The target was the Spo0A domain protein from Lachnospiraceae. Spo0A is best known as the master regulator that commits certain bacteria to forming spores.

Target sequence: MTDNIYTWTPIDIRLNRRLTLLLNRLEISPKLKGYLYLKCALSLCINDTEYLTGITKKLYPFIAGNYNTSAAAVERAIRTSIDILWHSHARMTYQELTNCFSDERPTNAQFIALLTHTILFL

The binder was a minibinder of 64 residues folded into three helices.

Starting design: KIDYYALMKIAKEIVKNAKSEEEAYERLFKRAKEYAKEHGLDEKDVIKGLMTVGLLQIEKKKLQ

Predicted complex (target, then binder):
Amino acid sequence: MTDNIYTWTPIDIRLNRRLTLLLNRLEISPKLKGYLYLKCALSLCINDTEYLTGITKKLYPFIAGNYNTSAAAVERAIRTSIDILWHSHARMTYQELTNCFSDERPTNAQFIALLTHTILFL
Amino acid sequence: KIDYYALMKIAKEIVKNAKSEEEAYERLFKRAKEYAKEHGLDEKDVIKGLMTVGLLQIEKKKLQ
């Protein structure tokens, strides 16, 4: 049997595909910077949940380093994506996926944590 | 434990210098195996980590 990338990475390819489908269902446009930042955030938190306990000190700096930007820009872009979602039909999709029916707009940390938990336990 | 900042730096350089996506995937996979041996880490965990960050870098390059 040949030892190659396609033999050893089906889980990682499937995760990237699942996150793409998730972000599309949430109507988060790939033209927004928050799209890549959220995919990175969810990918990292799914691989290492310790990043959920350090959103500002660990997660944002990692994303900023990955995309050659600042932690503040990362925070703002993610917040913008969530704001757009919260004022669209995707709000209900998010509530159903996370089984969280709060009327309060989630913070960046809550959004990332609930989606990470949803993916890990489904 | 796995140093994701180290994996990020590795992924960024490999994807930047690769001539194609296929070459990038091959280099990422090879480097992950070497890195795991060098640091006494589980090979599957390092492959998962480096390929995850590598796919994000490849996707970034495509969206430019």
């Amino acid at each position: 049997m040949t030892d190659n990338i396609y033999t050893w990475t089906p889980i990682d390819i499937r995760l990237n595909r699942r996150l793409t489908l998730l972000l599309n269902r949430l109507e988060i446009s790939p033209k927004l910077k928050g799209y890549l930042y959220l995919k990175c955030a969810l990918s990292l938190c799914i691989n290492d949940t310790e990043y959920l306990t350090g959103i500002t000190k660990k997660l944002y700096p990692f994303i900023a380093g990955n995309y050659n930007t600042s932690a503040a820009a990362v925070e703002r872009a993610i917040r913008t994506s969530i704001d757009i979602l919260w004022h669209s039909h995707a709000r209900m999709t998010y509530q159903e996926l996370t089984n969280c029916f709060s009327d309060e707009r989630p913070t960046n940390a809550q959004f990332i944590a609930l989606l990470t938990h949803t993916i890990l336990f489904l | 434990k796995i140093d994701y900042y180290a994996l990020m730096k590795i992924a960024k350089e490999i994807v930047k210098n690769a001539k194609s996506e296929e070459e990038a995937y091959e280099r990422l996979f090879k480097r992950a195996k070497e890195y795991a041996k060098e640091h006494g880490l589980d090979e599957k965990d390092v492959i998962k980590g480096l390929m995850t960050v590598g796919l994000l870098q490849i996707e970034k390059k495509k969206l430019q």

Helix 1 of the binder lay against one end of the site. There Tyr4 touched the target's Leu44, Asn47 and Phe62, and Tyr5 sat on Phe62 while its side chain hydrogen-bonded to that residue's backbone. Met8 rested on Phe62, Gly65 and Asn66, and Lys12 hydrogen-bonded to the backbone of Gly65 and to Asn68. Helix 2 reached the target's early residues through Tyr25 and Phe29, which met Ile5 and Trp8 among others. Helix 3 supplied the longest run of contacts: Thr52 hydrogen-bonded to Asn47, Leu55 covered Asp12 and Ile13, Leu56 covered Lys39 and Cys40, Gln57 hydrogen-bonded to Asn66, Glu59 formed a salt bridge with Lys39, and Lys60 lay on Tyr67.

Nothing here was measured in a laboratory: the structures were computed, and each effect was judged from a structure prediction model's own score for the interface.

## Design 1: Y25W and E59D

Two replacements were made together in the starting design, which was the first working design. On helix 2, Tyr25 touched the target's Ile5. On helix 3, Glu59 lay against Leu36 and Lys39 and formed a salt bridge with Lys39. Y25W brought in a larger aromatic ring, while E59D kept the negative charge on a shorter side chain.

Predicted affinity was far lower, and the working design stayed as it was. The model could not settle either new side chain against the target. Aspartate may have been too short to hold Lys39 as glutamate had, but the pair was never split, so the loss could not be assigned.

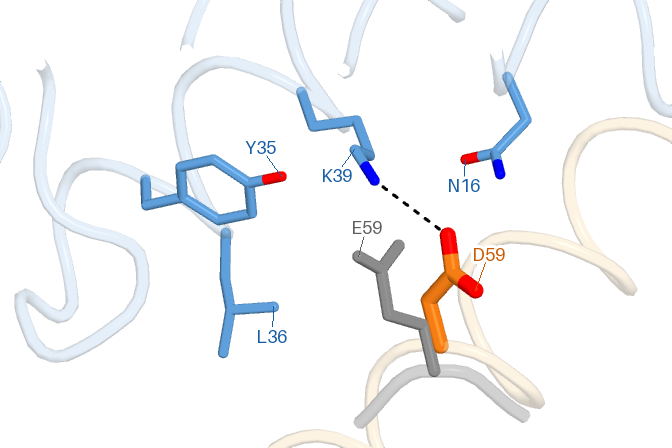
Close-up of E59D, with the old side chain in gray, the new one in orange and the target's Asn16, Tyr35, Leu36 and Lys39 in blue. In every panel, a dashed line is a polar contact in that particular model; the description keeps to bonds found in a majority of the models.

## Design 2: V53Y and L56Q

Both replacements fell on helix 3. Val53 made only marginal contact with the target's Phe62 and Asn66, and Leu56 covered Lys39 and Cys40. V53Y put a large aromatic side chain where a small one had been. L56Q exchanged a greasy side chain for a polar one.

The modelled interface deteriorated badly, and the replacements were not kept. Neither residue was given a dependable position. Tyrosine may have been too bulky for position 53, and glutamine too polar for position 56; the result did not show which mattered more.

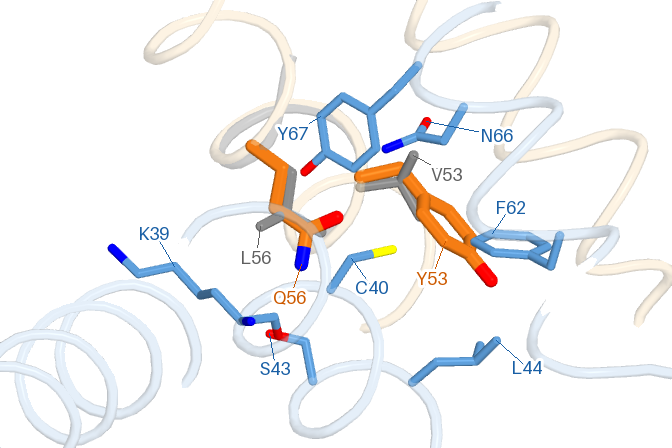
Close-up of V53Y and L56Q, laid onto the earlier design's pose, with the target's Lys39, Cys40, Ser43, Leu44, Phe62, Asn66 and Tyr67.

## Design 3: L55I

Leu55, on helix 3, touched the target's Asp12 and Ile13. L55I kept the side chain's size and greasy character and changed only where it branched.

Predicted binding was essentially unchanged, so the working design was retained. Ile55 still met Asp12 and Ile13 and added Asn16, while Thr52 gained a contact with Ser43. Two side chains so alike in size and polarity probably served this patch about equally well.

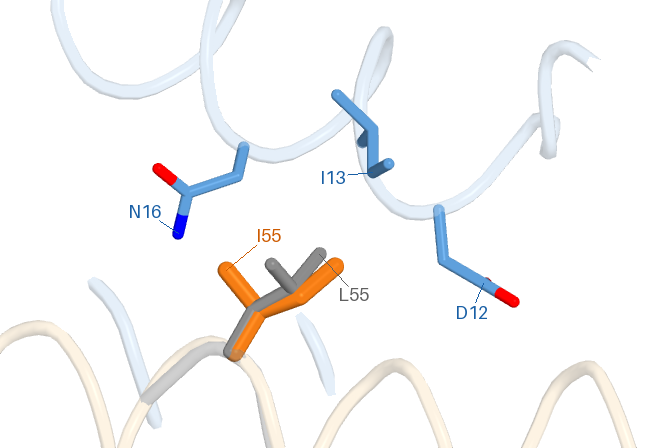
Close-up of L55I with the target's Asp12, Ile13 and Asn16.

## Design 4: F29Y

Phe29, on helix 2, touched the target's Asp3, Asn4, Ile5 and Trp8. F29Y kept the aromatic ring and added a hydroxyl group.

The model saw no real difference, and the replacement was not carried forward. Tyr29 kept its contact with Trp8 but lost those with Asp3, Asn4 and Ile5. The surviving contact between two aromatic side chains may have been the part that counted.

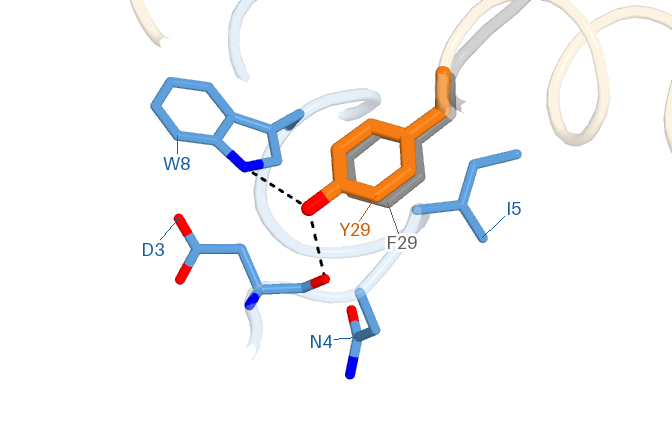
Close-up of F29Y with the target's Asp3, Asn4, Ile5 and Trp8.

## Design 5: V53I

This design returned to position 53 on helix 3, where Val53 only grazed the target's Phe62 and Asn66. V53I lengthened the greasy side chain by one carbon, a far smaller step than the tyrosine tried earlier.

The replacement was predicted to strengthen binding, and V53I entered the working design. Ile53 now sat firmly on Phe62, and Tyr4 gained a contact with Asp48. Some contacts were lost elsewhere: Tyr25 with Ile5, Phe29 with Asn4, and Ile47 with Trp8. The likeliest reason for the gain was the extra greasy surface offered to Phe62.

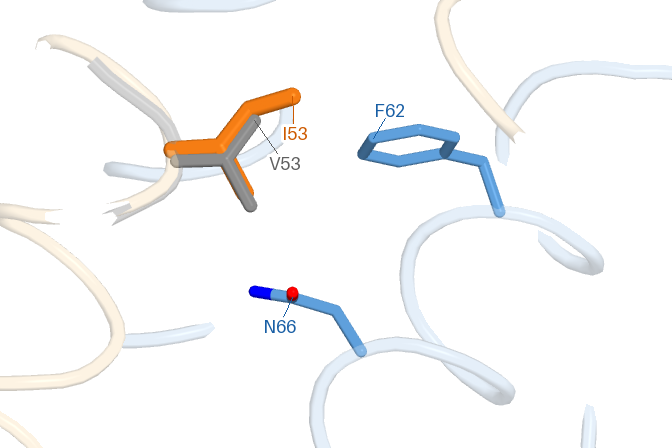
Close-up of V53I with the target's Phe62 and Asn66.

## Design 6: M8L

Met8, on helix 1, lay across the target's Phe62, Gly65 and Asn66. M8L kept a greasy side chain but swapped a long, unbranched one for a shorter, branched one.

Predicted affinity fell steeply, and Met8 stayed. The model found no reliable placement for Leu8. Because this was a single replacement, the loss belonged to position 8. Both side chains are greasy, so the cause was more likely length or shape than polarity.

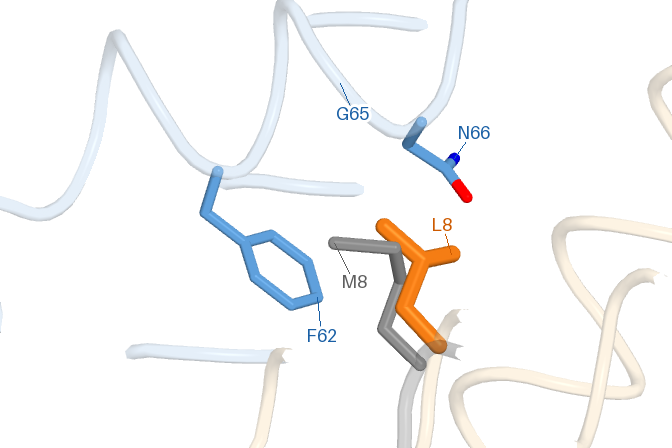
Close-up of M8L with the target's Phe62, Gly65 and Asn66.

## Design 7: F29Y

The replacement from Design 4 was made again, now in a working design that carried Ile53. In this setting Phe29 no longer held any lasting contact with the target.

This time the modelled interface improved, and F29Y was carried forward. Tyr29 touched the target's Thr7 and Trp8 and hydrogen-bonded to Thr7. That bond, which phenylalanine's side chain could not have made, may explain the gain. The same replacement had made no difference before, so its value appeared to depend on the rest of the binder.

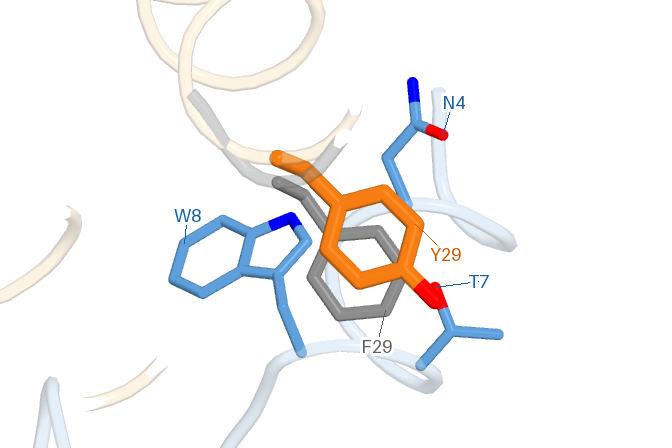
Close-up of F29Y with the target's Asn4, Thr7 and Trp8.

## Design 8: L56A and K60Q

Leu56 covered the target's Lys39 and Cys40, and Lys60, one turn further along helix 3, lay on Tyr67. L56A cut the greasy side chain down to a stub, while K60Q removed a positive charge and kept a polar group.

Together they were predicted to impair binding severely, and the working design did not change. Neither residue was placed with any certainty. Alanine probably left too little surface to cover Lys39 and Cys40, though the share owed to K60Q remained unknown.

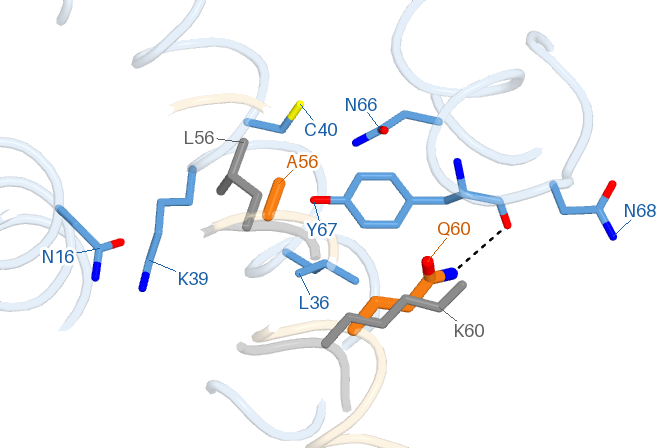
Close-up of L56A and K60Q with the target's Asn16, Leu36, Lys39, Cys40, Asn66, Tyr67 and Asn68.

## Design 9: Y4H and M8I

Both replacements were on helix 1. Tyr4 touched the target's Leu44, Asn47 and Asp48, and Met8 held its place on Phe62, Gly65 and Asn66. Y4H introduced a smaller, more polar ring, and M8I a shorter, branched greasy side chain.

The predicted interface was much weaker, and both original residues were kept. The model was unsure of the position of either new side chain. As with leucine, isoleucine may have been a poor substitute for methionine's length, but the part played by histidine could not be separated.

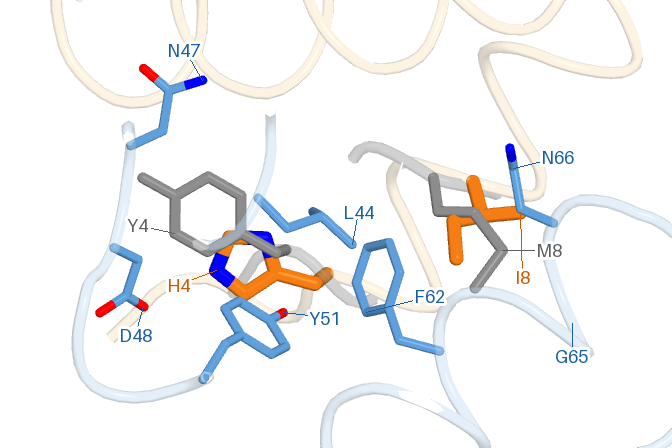
Close-up of Y4H and M8I with the target's Leu44, Asn47, Asp48, Tyr51, Phe62, Gly65 and Asn66.

## Design 10: M8H and K48N

Met8 was again in contact with the target's Phe62, Gly65 and Asn66, while Lys48 on helix 3 touched Asn47. M8H put a polar ring in place of a greasy chain. K48N shortened the side chain and removed its charge.

Predicted binding was greatly weakened, and neither replacement was carried forward. No trustworthy position emerged for His8 or Asn48. Histidine's polarity may have suited the face of Phe62 poorly, but K48N was never tried alone.

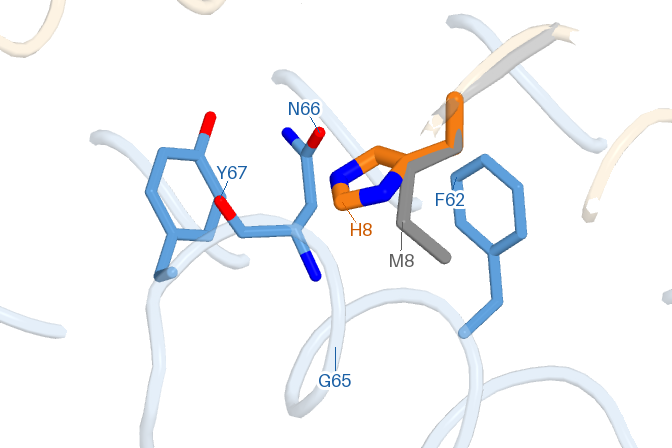
Close-up of M8H, laid onto the earlier design's pose, with the target's Phe62, Gly65, Asn66 and Tyr67.

## Design 11: K12N

Lys12, near the middle of helix 1, touched the target's Asn66 and hydrogen-bonded to Asn68 and to the backbone of Gly65. K12N kept a polar side chain but made it shorter and uncharged.

Predicted affinity was lower, though not drastically so, and Lys12 remained. Asn12 held no lasting contact with the target, while Tyr4 picked up one with Phe62. Asparagine was probably too short to reach what lysine had reached.

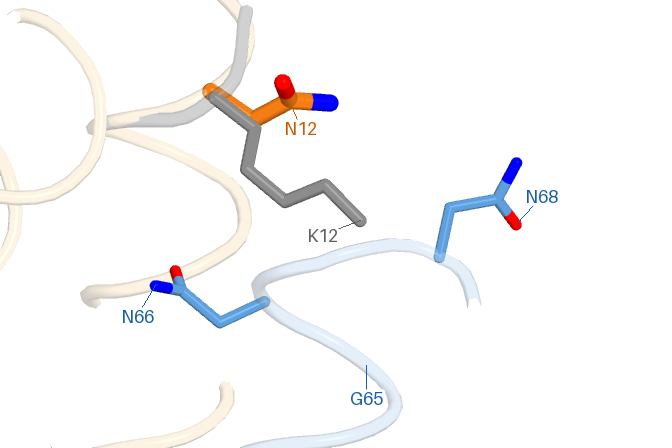
Close-up of K12N with the target's Gly65, Asn66 and Asn68.

## Design 12: L55I and K60Y

Leu55 now touched only the target's Ile13, and Lys60 lay on Tyr67. L55I repeated the subtle change in branching from Design 3. K60Y replaced a charged chain with an aromatic ring carrying a hydroxyl.

The pair was predicted to strengthen binding by a wide margin, and both replacements joined the working design. Ile55 met Asp12, Ile13 and Asn16. Tyr60 touched Leu36 and Tyr67 and hydrogen-bonded to the backbone of Tyr67, and Thr52 regained its hydrogen bond to Asn47. Glu59 lost its packing against Leu36 and Lys39, and Leu63 its contact with Leu36. L55I alone had changed little in an earlier setting, so the aromatic ring at position 60 may have done more of the work, but K60Y was not tested alone.

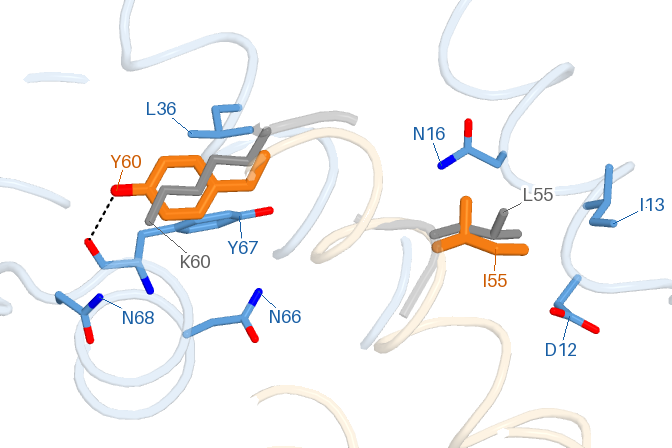
Close-up of L55I and K60Y with the target's Asp12, Ile13, Asn16, Leu36, Asn66, Tyr67 and Asn68.

## Design 13: Y29K

Tyr29, on helix 2, now touched only the target's Trp8. Y29K exchanged its aromatic ring for a flexible, positively charged chain.

The prediction hardly moved, and Tyr29 was kept. Lys29 made only slight contact with Trp8. Evidently the model did not rely much on this contact once the rest of the interface was in place.

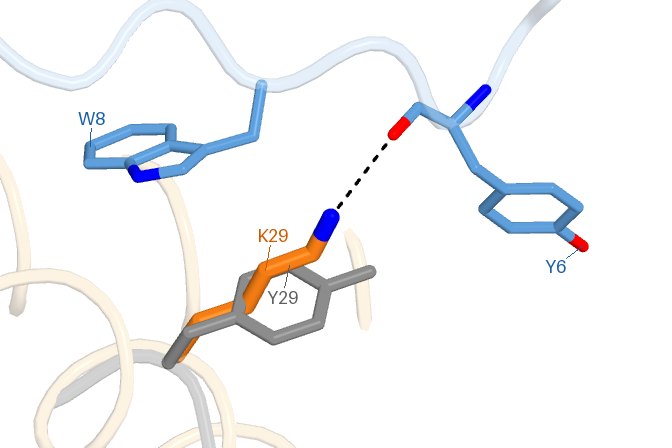
Close-up of Y29K with the target's Tyr6 and Trp8.

## Design 14: M8G and E22G

Met8 still covered the target's Phe62, Gly65 and Asn66, whereas Glu22 on helix 2 had no lasting contact. Glycine replaced both, removing each side chain entirely.

The modelled interface deteriorated sharply, and the working design stood. Gly8 left only a trace of contact with Phe62 and Asn66, and Gly22 made none. Tyr4 lost its hydrogen bond to the backbone of Asn47, and Tyr29 its contact with Trp8. The missing methionine was the likelier cause, but glycine also tends to loosen helices, so E22G could not be cleared.

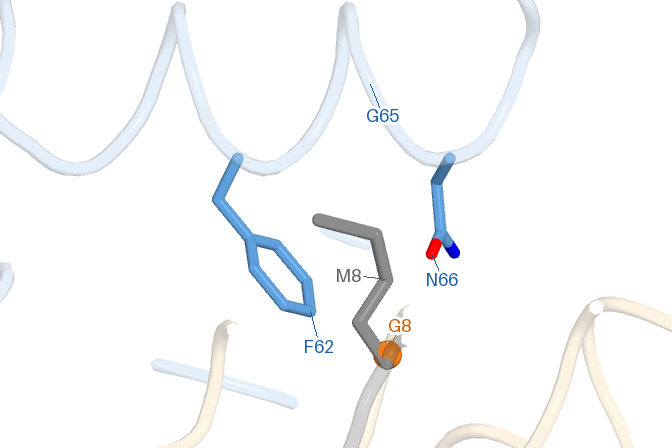
Close-up of M8G with the target's Phe62, Gly65 and Asn66.

## Design 15: E22L

Glu22 again made no lasting contact with the target. E22L turned a charged side chain into a greasy one.

Predicted affinity stayed about level, so the replacement was not adopted. Leu22 did reach the target's Ile5, a match of greasy surfaces, yet the added contact brought no predicted benefit. The contacts alone did not explain why.

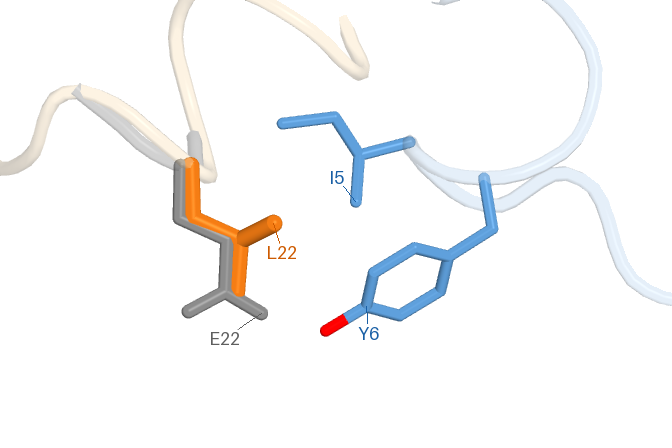
Close-up of E22L with the target's Ile5 and Tyr6.

## Design 16: E22D and Y60G

Glu22 was still free of the target, while Tyr60 touched Leu36 and Tyr67 and hydrogen-bonded to the backbone of Tyr67. E22D merely shortened an acidic side chain; Y60G removed an aromatic one.

Binding was predicted to be weaker, and neither replacement was kept. Gly60 retained only faint contact with Leu36 and Tyr67, and Asp22 touched nothing. Thr52 lost its contacts with Ser43 and Asn47, and Lys12 its contact with Asn66. New contacts from Gln57 to Asn66, Glu59 to Lys39 and Leu63 to Tyr35 did not make up the difference. The lost ring was the probable cause, since position 22 had no contacts to lose.

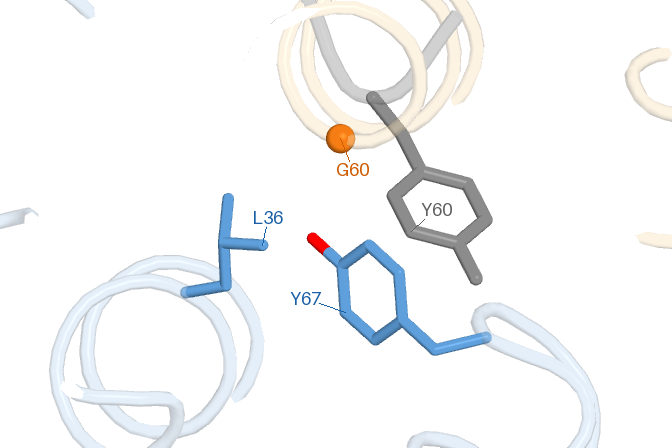
Close-up of Y60G with the target's Leu36 and Tyr67.

## Design 17: L56M and Y60H

Leu56 covered the target's Lys39 and Cys40, and Tyr60 held Leu36 and Tyr67 along with the backbone hydrogen bond. L56M substituted a longer, unbranched greasy side chain, and Y60H a smaller, more polar ring.

The pair was predicted to weaken binding heavily, and the working design was left alone. Met56 touched Cys40 and Ser43 but no longer Lys39. His60 kept Tyr67 but lost Leu36 and the hydrogen bond. Tyr4 also lost its bond to the backbone of Asn47, and Lys12 its contact with Asn66. Histidine's smaller ring may have covered less of the target, though the two replacements could not be told apart.

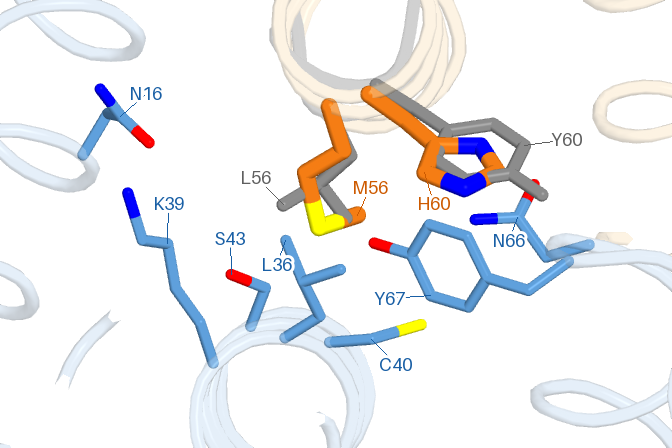
Close-up of L56M and Y60H with the target's Asn16, Leu36, Lys39, Cys40, Ser43, Asn66 and Tyr67.

## The final design

The best design overall was Design 12, which differed from the start by F29Y, V53I, L55I and K60Y. Its predicted affinity was far higher than the starting design's, and the model was confident of the interface.

Final design: KIDYYALMKIAKEIVKNAKSEEEAYERLYKRAKEYAKEHGLDEKDVIKGLMTIGILQIEYKKLQ

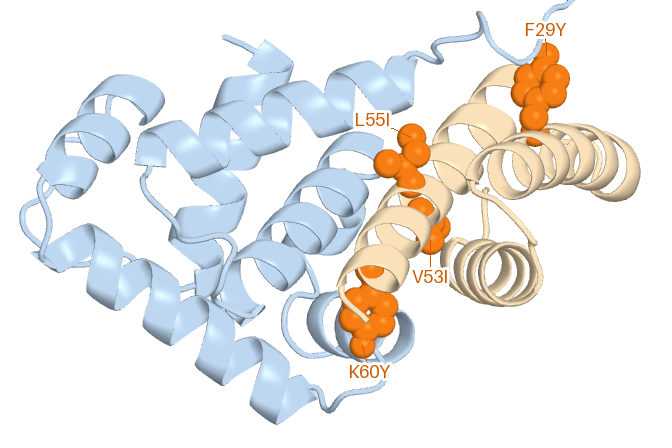
The whole final complex, with the target in pale blue, the binder in pale orange and the side chains that differ from the start as orange spheres.

## What this target wants from a binder

The predictions favored a long, unbranched greasy side chain at binder position 8, lying over the target's Phe62, Gly65 and Asn66. Leucine alone was costly there, and isoleucine, histidine and glycine each appeared in designs that fared much worse. Nearby, position 12 favored lysine, long enough to reach Gly65 and Asn68.

On helix 3, position 53 favored a medium-sized greasy side chain against Phe62: isoleucine improved on valine, while tyrosine appeared in a design that failed badly. Position 56 seemed to want leucine over Lys39 and Cys40, although its alternatives were always tested alongside another replacement. Position 60 favored tyrosine, against Leu36 and Tyr67; the support was strong but indirect, because every test there was paired. Position 55 accepted leucine or isoleucine.

Tyrosine at position 4 and glutamate at position 59, facing Lys39, were best left in place, though each was challenged only once and in company. Positions 22 and 29 were more forgiving. Tyrosine at 29 helped in one setting, but lysine later did about as well.

The things to avoid, as far as the predictions went, were shortening or branching the side chain at position 8, shortening the lysine at position 12, and, more tentatively, placing polar or very small side chains where the binder covered Phe62, Lys39 and Cys40.